# Tuning a nanobody against a bacterial toxin

The target is a bacterial toxin, or possibly one domain of it, with this sequence: MSGYQLLPAAVRDVESIWDYIERNWGVKQAEAYLRQIQHAIESVAEHSDFGKRRADIAPVYYSIAVGSHVVFFRIEDGIVVVRVLHQRMDPRAHKLL

The binding site lies mostly on helices, with a short strand and the start of the chain along one edge. The binder is a 122-residue nanobody that begins as: QVQLQESGGGLVQAGGSLRLSCAASGTILLIKATGWYRQAPGKERELVASITSTGGTNYADSVKGRFTISRDNAKNTVYLQMNSLKPEDTAVYYCAVRPRGASSGPDGYSYWGQGTQVTVSS

This is the structural model for those sequences.
């Protein structure tokens, strides 16, 4: 049991991040970056108070920064990762579930 | 660093059904595809079904229409539902993972479970 899951949009975000990093810096850098993202997700799954509350987006949304990205999630029975967006993207301009 | 734990094997009469489970743990964001392979005594290991991280599926011709692969993301578990089982389905079934960046095809599957026996009697 992982204590978290990724919604389909977040899975697609991770795929896009992998493709971009692998193309520009290779497989080893892409692996290290995804491990970093997973570690951040696991930290908020273990201790949800590590997440930043994002009531500016919606009452039940939280985020945690990792590298050049921000993981957006909800807290339910564990955490549900909604999106993983580049830190320069405006989450209000992107579709969130 | 992906760990796989299989379950659900056993003995079943021809025409029966079984559901195999493959629970994944470790660095699961690195999983690109999960496959079920089988190996009968004296035969080569063969791919039965696979599912990608985005949901694409593939099946061996010998099991199309009878077997279904699926994933429960909340449990990080991949299932193989096996219906209309035949004696020729008797084999050890292995769950395997192809990580991101690995080559396509069987050589890219680098994480393996211990296997679960499926025996179909007539």
């Amino acid at each position: 049991m992982s204590g978290y899951q990724l919604l389909p949009a977040a899975v697609r975000d991770v795929e896009s991040i992998w493709d971009y990093i692998e193309r520009n810096w290779g497989v080893k850098q892409a692996e290290a970056y995804l491990r970093q993202i997973q570690h951040a997700i696991e930290s908020v799954a273990e201790h949800s108070d590590f997440g930043k509350r994002r009531a500016d987006i919606a009452p039940v949304y939280y985020s945690i920064a990792v590298g050049s990205h921000v993981v957006f999630f909800r807290i339910e029975d564990g955490i549900v990762v909604v999106r993983v967006l580049h830190q320069r993207m405006d989450p209000r301009a992107h579709k969130l579930l | 660093q992906v760990q796989l734990q299989e379950s659900g094997g056993g003995l079943v009469q021809a025409g029966g059904s079984l559901r195999l489970s493959c629970a994944a743990s470790g660095t699961i964001l690195l999983i690109k595809a999960t496959g079920w392979y089988r190996q009968a005594p004296g035969k080569e290991r063969e791919l039965v079904a696979s599912i990608t991280s985005t949901g694409g599926t593939n099946y061996a011709d010998s099991v199309k229409g009878r077997f279904t692969i699926s994933r429960d993301n909340a449990k990080n578990t991949v299932y193989l539902q096996m219906n209309s089982l035949k004696p020729e389905d008797t084999a050890v079934y292995y769950c395997a993972v192809r990580p991101r960046g690995a080559s396509s095809g069987p050589d890219g599957y680098s994480y393996w479970g211990q296997g679960t026996q499926v025996t179909v009697s007539s």

Residues are numbered sequentially along each chain, without an antibody numbering scheme. The structures are computed rather than measured, so every effect on binding is a prediction too.

At the outset, the nanobody's first binding loop, CDR1, makes backbone hydrogen bonds to the toxin's Gln38 and sets its own Leu29 and Leu30 against the nearby surface. The toxin's Glu15 forms salt bridges with binder residues Lys32 in CDR1 and Arg100 in CDR3, and a hydrogen bond with Ser53 in CDR2. Each variant is compared with the parent sequence, meaning the best design up to that point.

1. Is the variant with L29M, L30Y and S53D a stronger binder? No, it is predicted to be much weaker. In the parent sequence, Leu29 rests against the toxin's Leu6, Ile37 and Gln38, while Leu30 meets its Glu31, Leu34 and Arg35. The swaps reshape both side chains and put an acid where Ser53 bonds to the toxin's Glu15. The variant has no reliable modeled placement, and no single swap can be blamed.

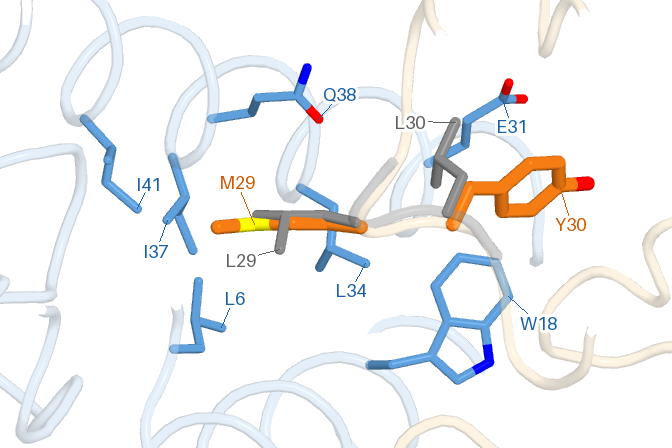
L29M and L30Y, with old side chains in gray, new ones in orange, and toxin residues including Leu6, Leu34 and Gln38 in blue. Each close-up shows one of several predicted models, with close polar atoms joined by dashes; the text goes by what most predictions agree on, which may be fewer bonds.

2. Which direction does affinity for the toxin move with T27N? Downward, in the prediction. Thr27 in CDR1 hydrogen-bonds to the toxin's Arg35, whereas asparagine leans on Gln38 instead. The binder's Ile28 also loses its backbone hydrogen bond to that glutamine. A new bond from the framework's Asn76 to the backbone of the toxin's Tyr4 apparently fails to compensate.

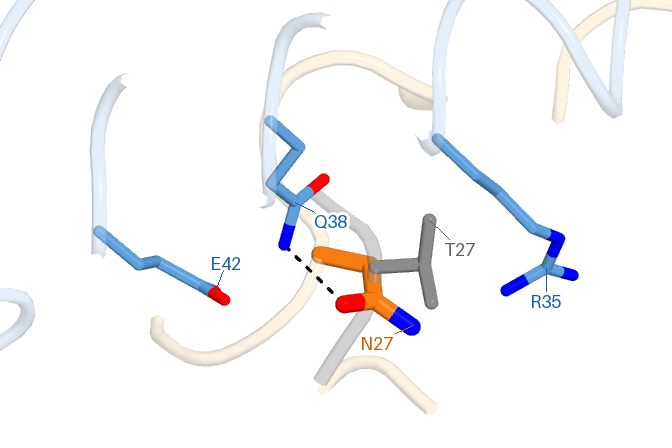
T27N beside the toxin's Arg35, Gln38 and Glu42.

3. Is the R100K variant better, worse or a tie? Better, as modeled, and it becomes the parent sequence. Lysine keeps arginine's salt bridge to the toxin's Glu15 and its contact with Trp18, and also reaches Leu34. The slimmer side chain may fit this hydrophobic patch more closely while still delivering a positive charge. The gain comes even though the binder's Thr54 eases away from Glu15.

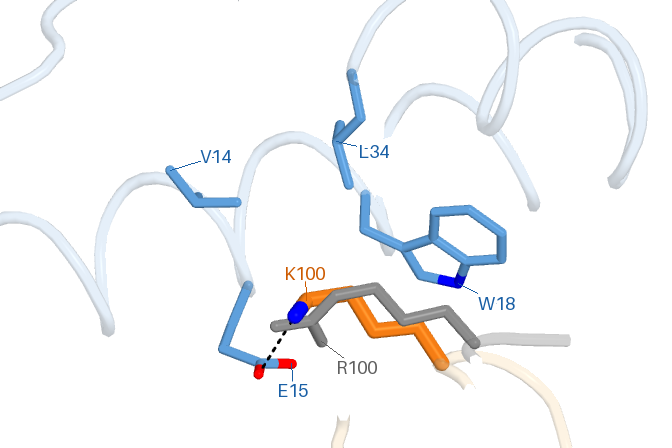
R100K among the toxin's Val14, Glu15, Trp18 and Leu34.

4. What happens to affinity when I28Y is introduced? Predicted affinity falls sharply. This CDR1 position keeps its backbone hydrogen bond to the toxin's Gln38, and the new ring adds contact with the toxin's Tyr4. The binder's Leu30 even picks up the toxin's Arg35. These contacts do not explain the loss, though the loop may accommodate so large a ring poorly.

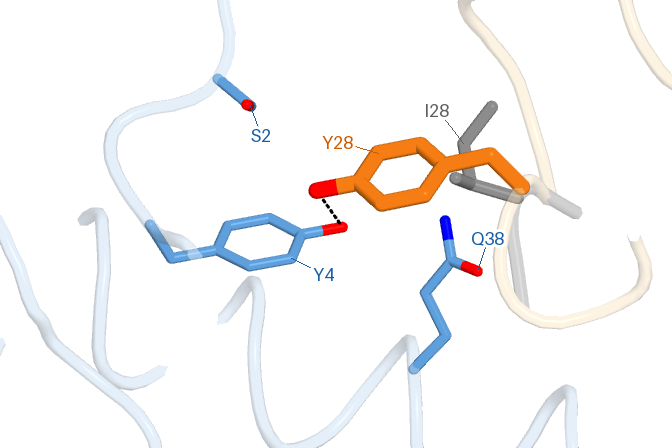
I28Y near the toxin's Ser2, Tyr4 and Gln38.

5. Does L29V make a stronger binder? No, the computed binding is far weaker. In the parent sequence, Leu29 nestles among the toxin's Leu6, Leu34, Ile37 and Gln38, with its backbone bonded to that glutamine. With valine, no dependable bound arrangement emerges. Valine is also hydrophobic, but it is shorter and branches next to the backbone, so shape probably matters here as well as greasiness.

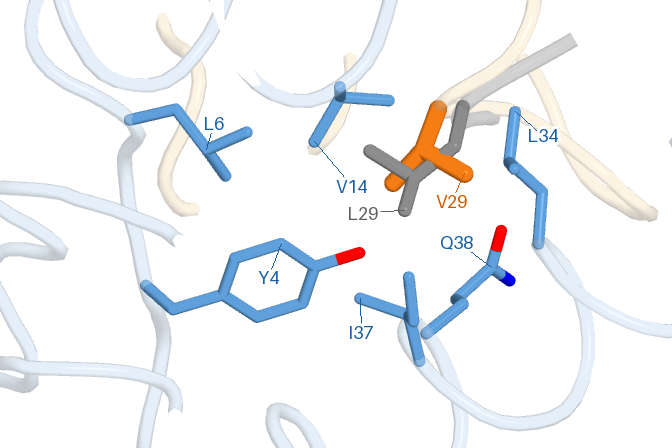
L29V with toxin residues including Leu6, Leu34, Ile37 and Gln38.

6. Which way does affinity move with G26A? Steeply downward, by prediction. Gly26 in CDR1 hydrogen-bonds through its backbone to the toxin's Gln38, and the alanine variant cannot be placed on the toxin with any certainty. Glycine can adopt backbone angles that other residues resist, so even an added methyl group may disturb the shape of the loop.

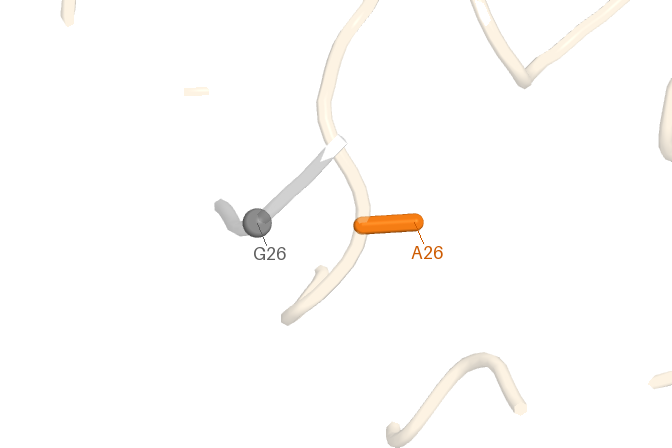
G26A, with no toxin residue close enough to be drawn.

7. Better, worse or a tie: where does K100S land? Much worse, in the model. Serine still touches the toxin's Trp18 but gives up lysine's salt bridge to Glu15 and its contact with Leu34. Elsewhere, the binder's Lys32 loses its own bridge to that glutamate, and its Leu30 parts from that leucine. A long, positive side chain at 100 seems to steady the surrounding interface, and a new contact between the binder's Thr54 and the toxin's Val11 is no substitute.

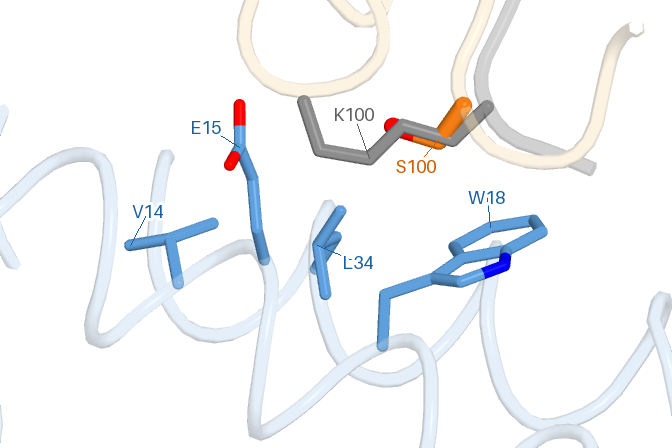
K100S facing the toxin's Val14, Glu15, Trp18 and Leu34.

8. What does introducing L29Y do to affinity? It is expected to drop a long way. Leucine's place among the toxin's Leu6, Leu34 and Ile37 would have to take a bulky ring with a polar tip, and the modeling yields no trustworthy complex. Since the smaller valine also fares badly, this spot appears to suit something close to leucine in size and shape.

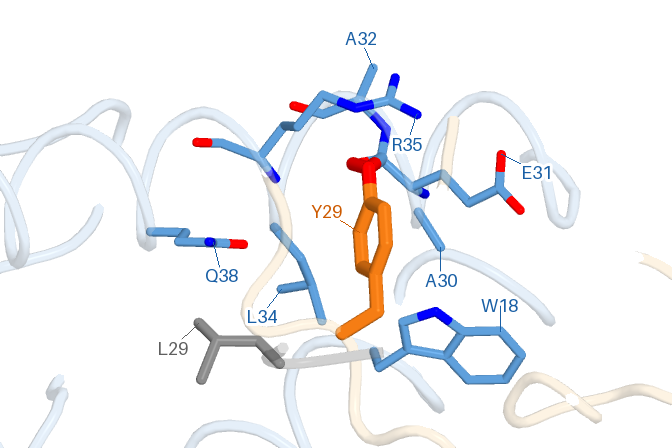
L29Y with toxin residues including Trp18, Glu31, Leu34 and Arg35.

9. Is the variant combining I28V, K32R and G101S a stronger binder? Yes, it is predicted to be stronger, and all three swaps carry forward. Val28 preserves the backbone bond to the toxin's Gln38, and Arg32 preserves the salt bridge to its Glu15. In CDR3, Ser101 settles against the toxin's Trp18, which glycine only grazes, while the framework's Ala74 gains contact with the toxin's Gln5. Fuller coverage of the tryptophan is a plausible benefit, but the credit cannot be divided among the swaps.

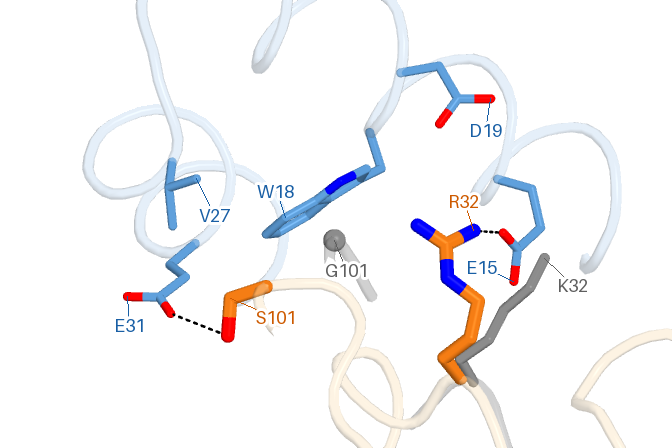
K32R and G101S near toxin residues including Glu15, Trp18 and Asp19.

10. In which direction does V28T send affinity? Far downward, as computed. Valine's backbone bonds to the toxin's Gln38, but with threonine the nanobody sits differently, and position 28 lies against the toxin's Trp18 and Leu34 instead. The two side chains are nearly the same shape, so trading a methyl for a hydroxyl is the likely trouble. A modest nonpolar residue here may help hold CDR1 in its binding shape.

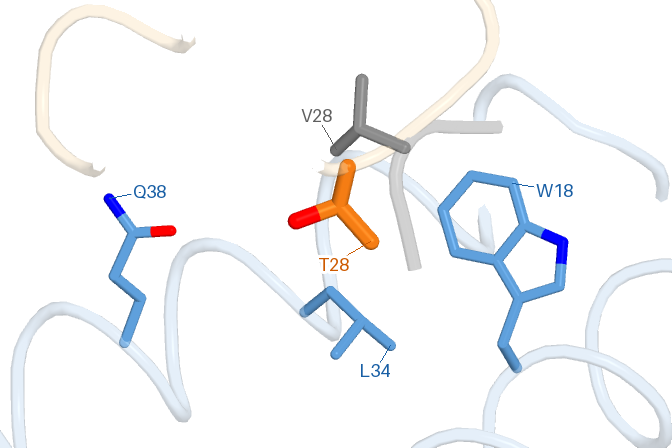
V28T by the toxin's Trp18, Leu34 and Gln38, with the old binder laid onto the new pose.

11. Do G26P, T54W and S101R together come out better, worse or tied? Far worse, the modeling suggests, with no clear position on the toxin. Proline restricts the backbone where Gly26 bonds to the toxin's Gln38. Tryptophan adds bulk where Thr54 in CDR2 only skims the toxin's Val11 and Glu15, and arginine replaces the small serine beside its Trp18. Any of these could contribute, though the G26A result makes proline a natural suspect.

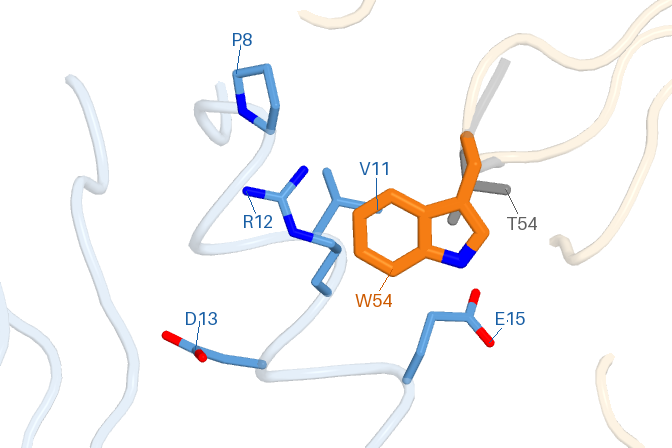
T54W near toxin residues including Val11, Arg12 and Glu15, with the variant laid onto the earlier design's pose.

12. What happens to affinity when the binder takes on T27Y? Modeled affinity rises, and the swap joins the parent sequence. By this stage Thr27 simply rests against the toxin's Arg35. Tyrosine keeps that contact and extends to the toxin's His39, both lying against it and forming a hydrogen bond. Those residues are about a helical turn apart, a gap that a long ring with a hydroxyl tip seems well suited to span.

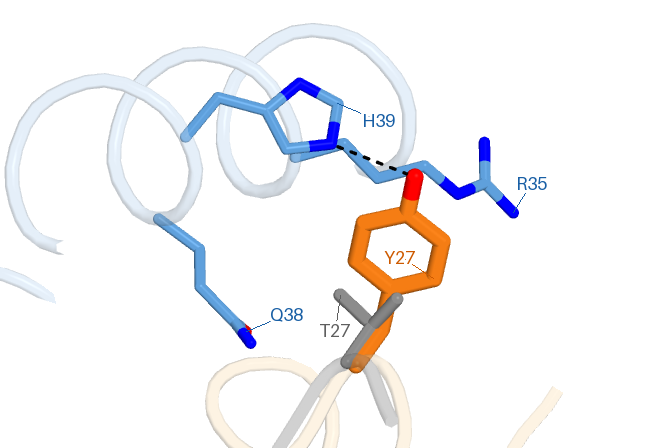
T27Y alongside the toxin's Arg35, Gln38 and His39.

13. Is the P106S variant a stronger binder? Yes, stronger by prediction, so Ser106 is kept. Neither proline nor serine at this CDR3 position makes lasting contact with the toxin, so the contacts offer no explanation. Removing proline's constraint might let the loop settle more comfortably.

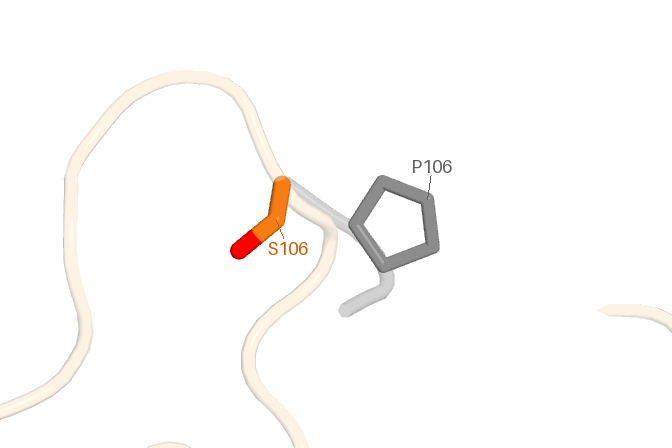
P106S, with the old binder laid onto the new pose and no toxin residue near enough to draw.

14. Where does affinity go with Y27T, L30I and T54G? Sharply downward, in the model. Returning to threonine at 27 keeps the toxin's Arg35 but forfeits its His39. Leu30 lies against the toxin's Trp18, Glu31 and Leu34, whereas isoleucine merely brushes Glu31. Gly54 gives up threonine's faint contacts with the toxin's Val11, Arg12 and Glu15. Undoing the tyrosine probably costs something, and the thinner packing at 30 may add to it, but this variant does not separate the effects.

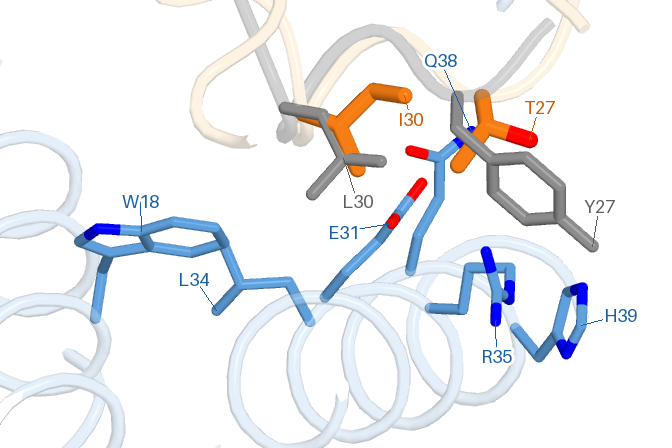
Y27T and L30I with toxin residues including Trp18, Glu31, Arg35 and His39.

15. Is the variant with L30Y, I31V and S101N better, worse or even? Its predicted binding is much worse, and its placement is too uncertain to read new contacts from. In the parent sequence, Leu30 and Ser101 both touch the toxin's Trp18, while Ile31 only just reaches its Glu15. Enlarging both neighbors of the tryptophan may crowd it. L30Y also features in the first variant, but it is never tested alone.

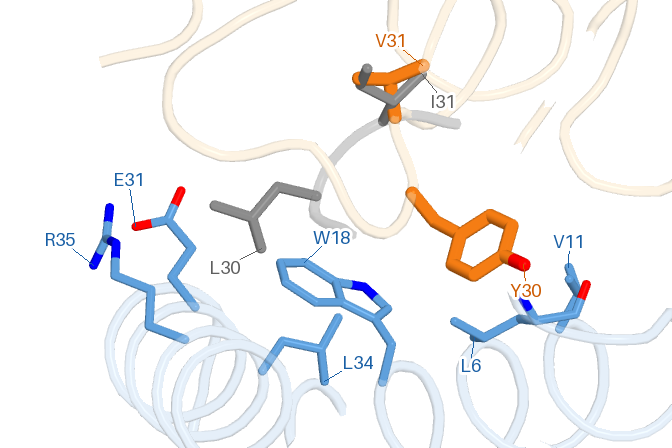
L30Y and I31V near toxin residues including Val11, Trp18 and Leu34, with the variant laid onto the earlier design's pose.

16. What happens to affinity when S53D is introduced by itself? Computed affinity holds about steady, and the parent sequence stays as it is. Serine's hydrogen bond to the toxin's Glu15 disappears, and aspartate sits against the toxin's Val11 and Glu15, bringing like charges close together. The added contact may offset the lost bond and the repulsion. This points toward the leucine swaps as the problem in the first variant, although the parent sequence differs.

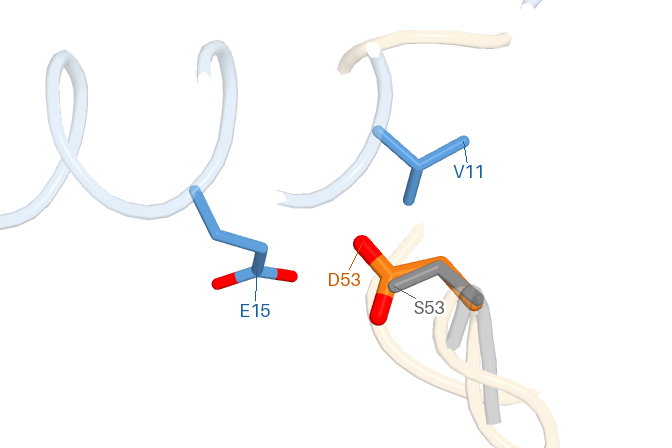
S53D next to the toxin's Val11 and Glu15.

The best design overall is variant 13, which carries T27Y, I28V, K32R, R100K, G101S and P106S. It is predicted to bind far better than the starting nanobody, with a confidently modeled interface. Its sequence is: QVQLQESGGGLVQAGGSLRLSCAASGYVLLIRATGWYRQAPGKERELVASITSTGGTNYADSVKGRFTISRDNAKNTVYLQMNSLKPEDTAVYYCAVRPKSASSGSDGYSYWGQGTQVTVSS

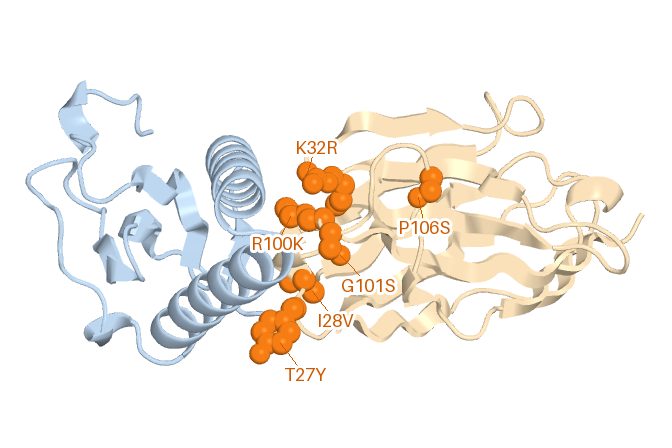
The whole final complex, with the toxin in pale blue, the binder in pale orange, and side chains that differ from the start as orange spheres.

Against this toxin, the predictions favor a CDR1 whose backbone at positions 26, 28 and 29 hydrogen-bonds to the toxin's Gln38. That goes with glycine at 26 and a modest nonpolar residue, valine or isoleucine, at 28. Leucines at 29 and 30 cover the hydrophobic surface around the toxin's Leu6, Trp18 and Leu34, with firmer evidence for 29. Tyrosine at 27 extends the interface to the toxin's His39.

The predictions also favor positive side chains at binder positions 32 and 100 to pair with the toxin's Glu15, with lysine preferred at 100. A small serine at 101 fits beside the toxin's Trp18, serine is preferred to proline at 106, and position 53 accepts serine or aspartate. The changes to avoid are replacing Gly26, putting a bulky or polar residue at 28, reshaping the leucines, and trading the long, charged side chain at 100 for a short, neutral one.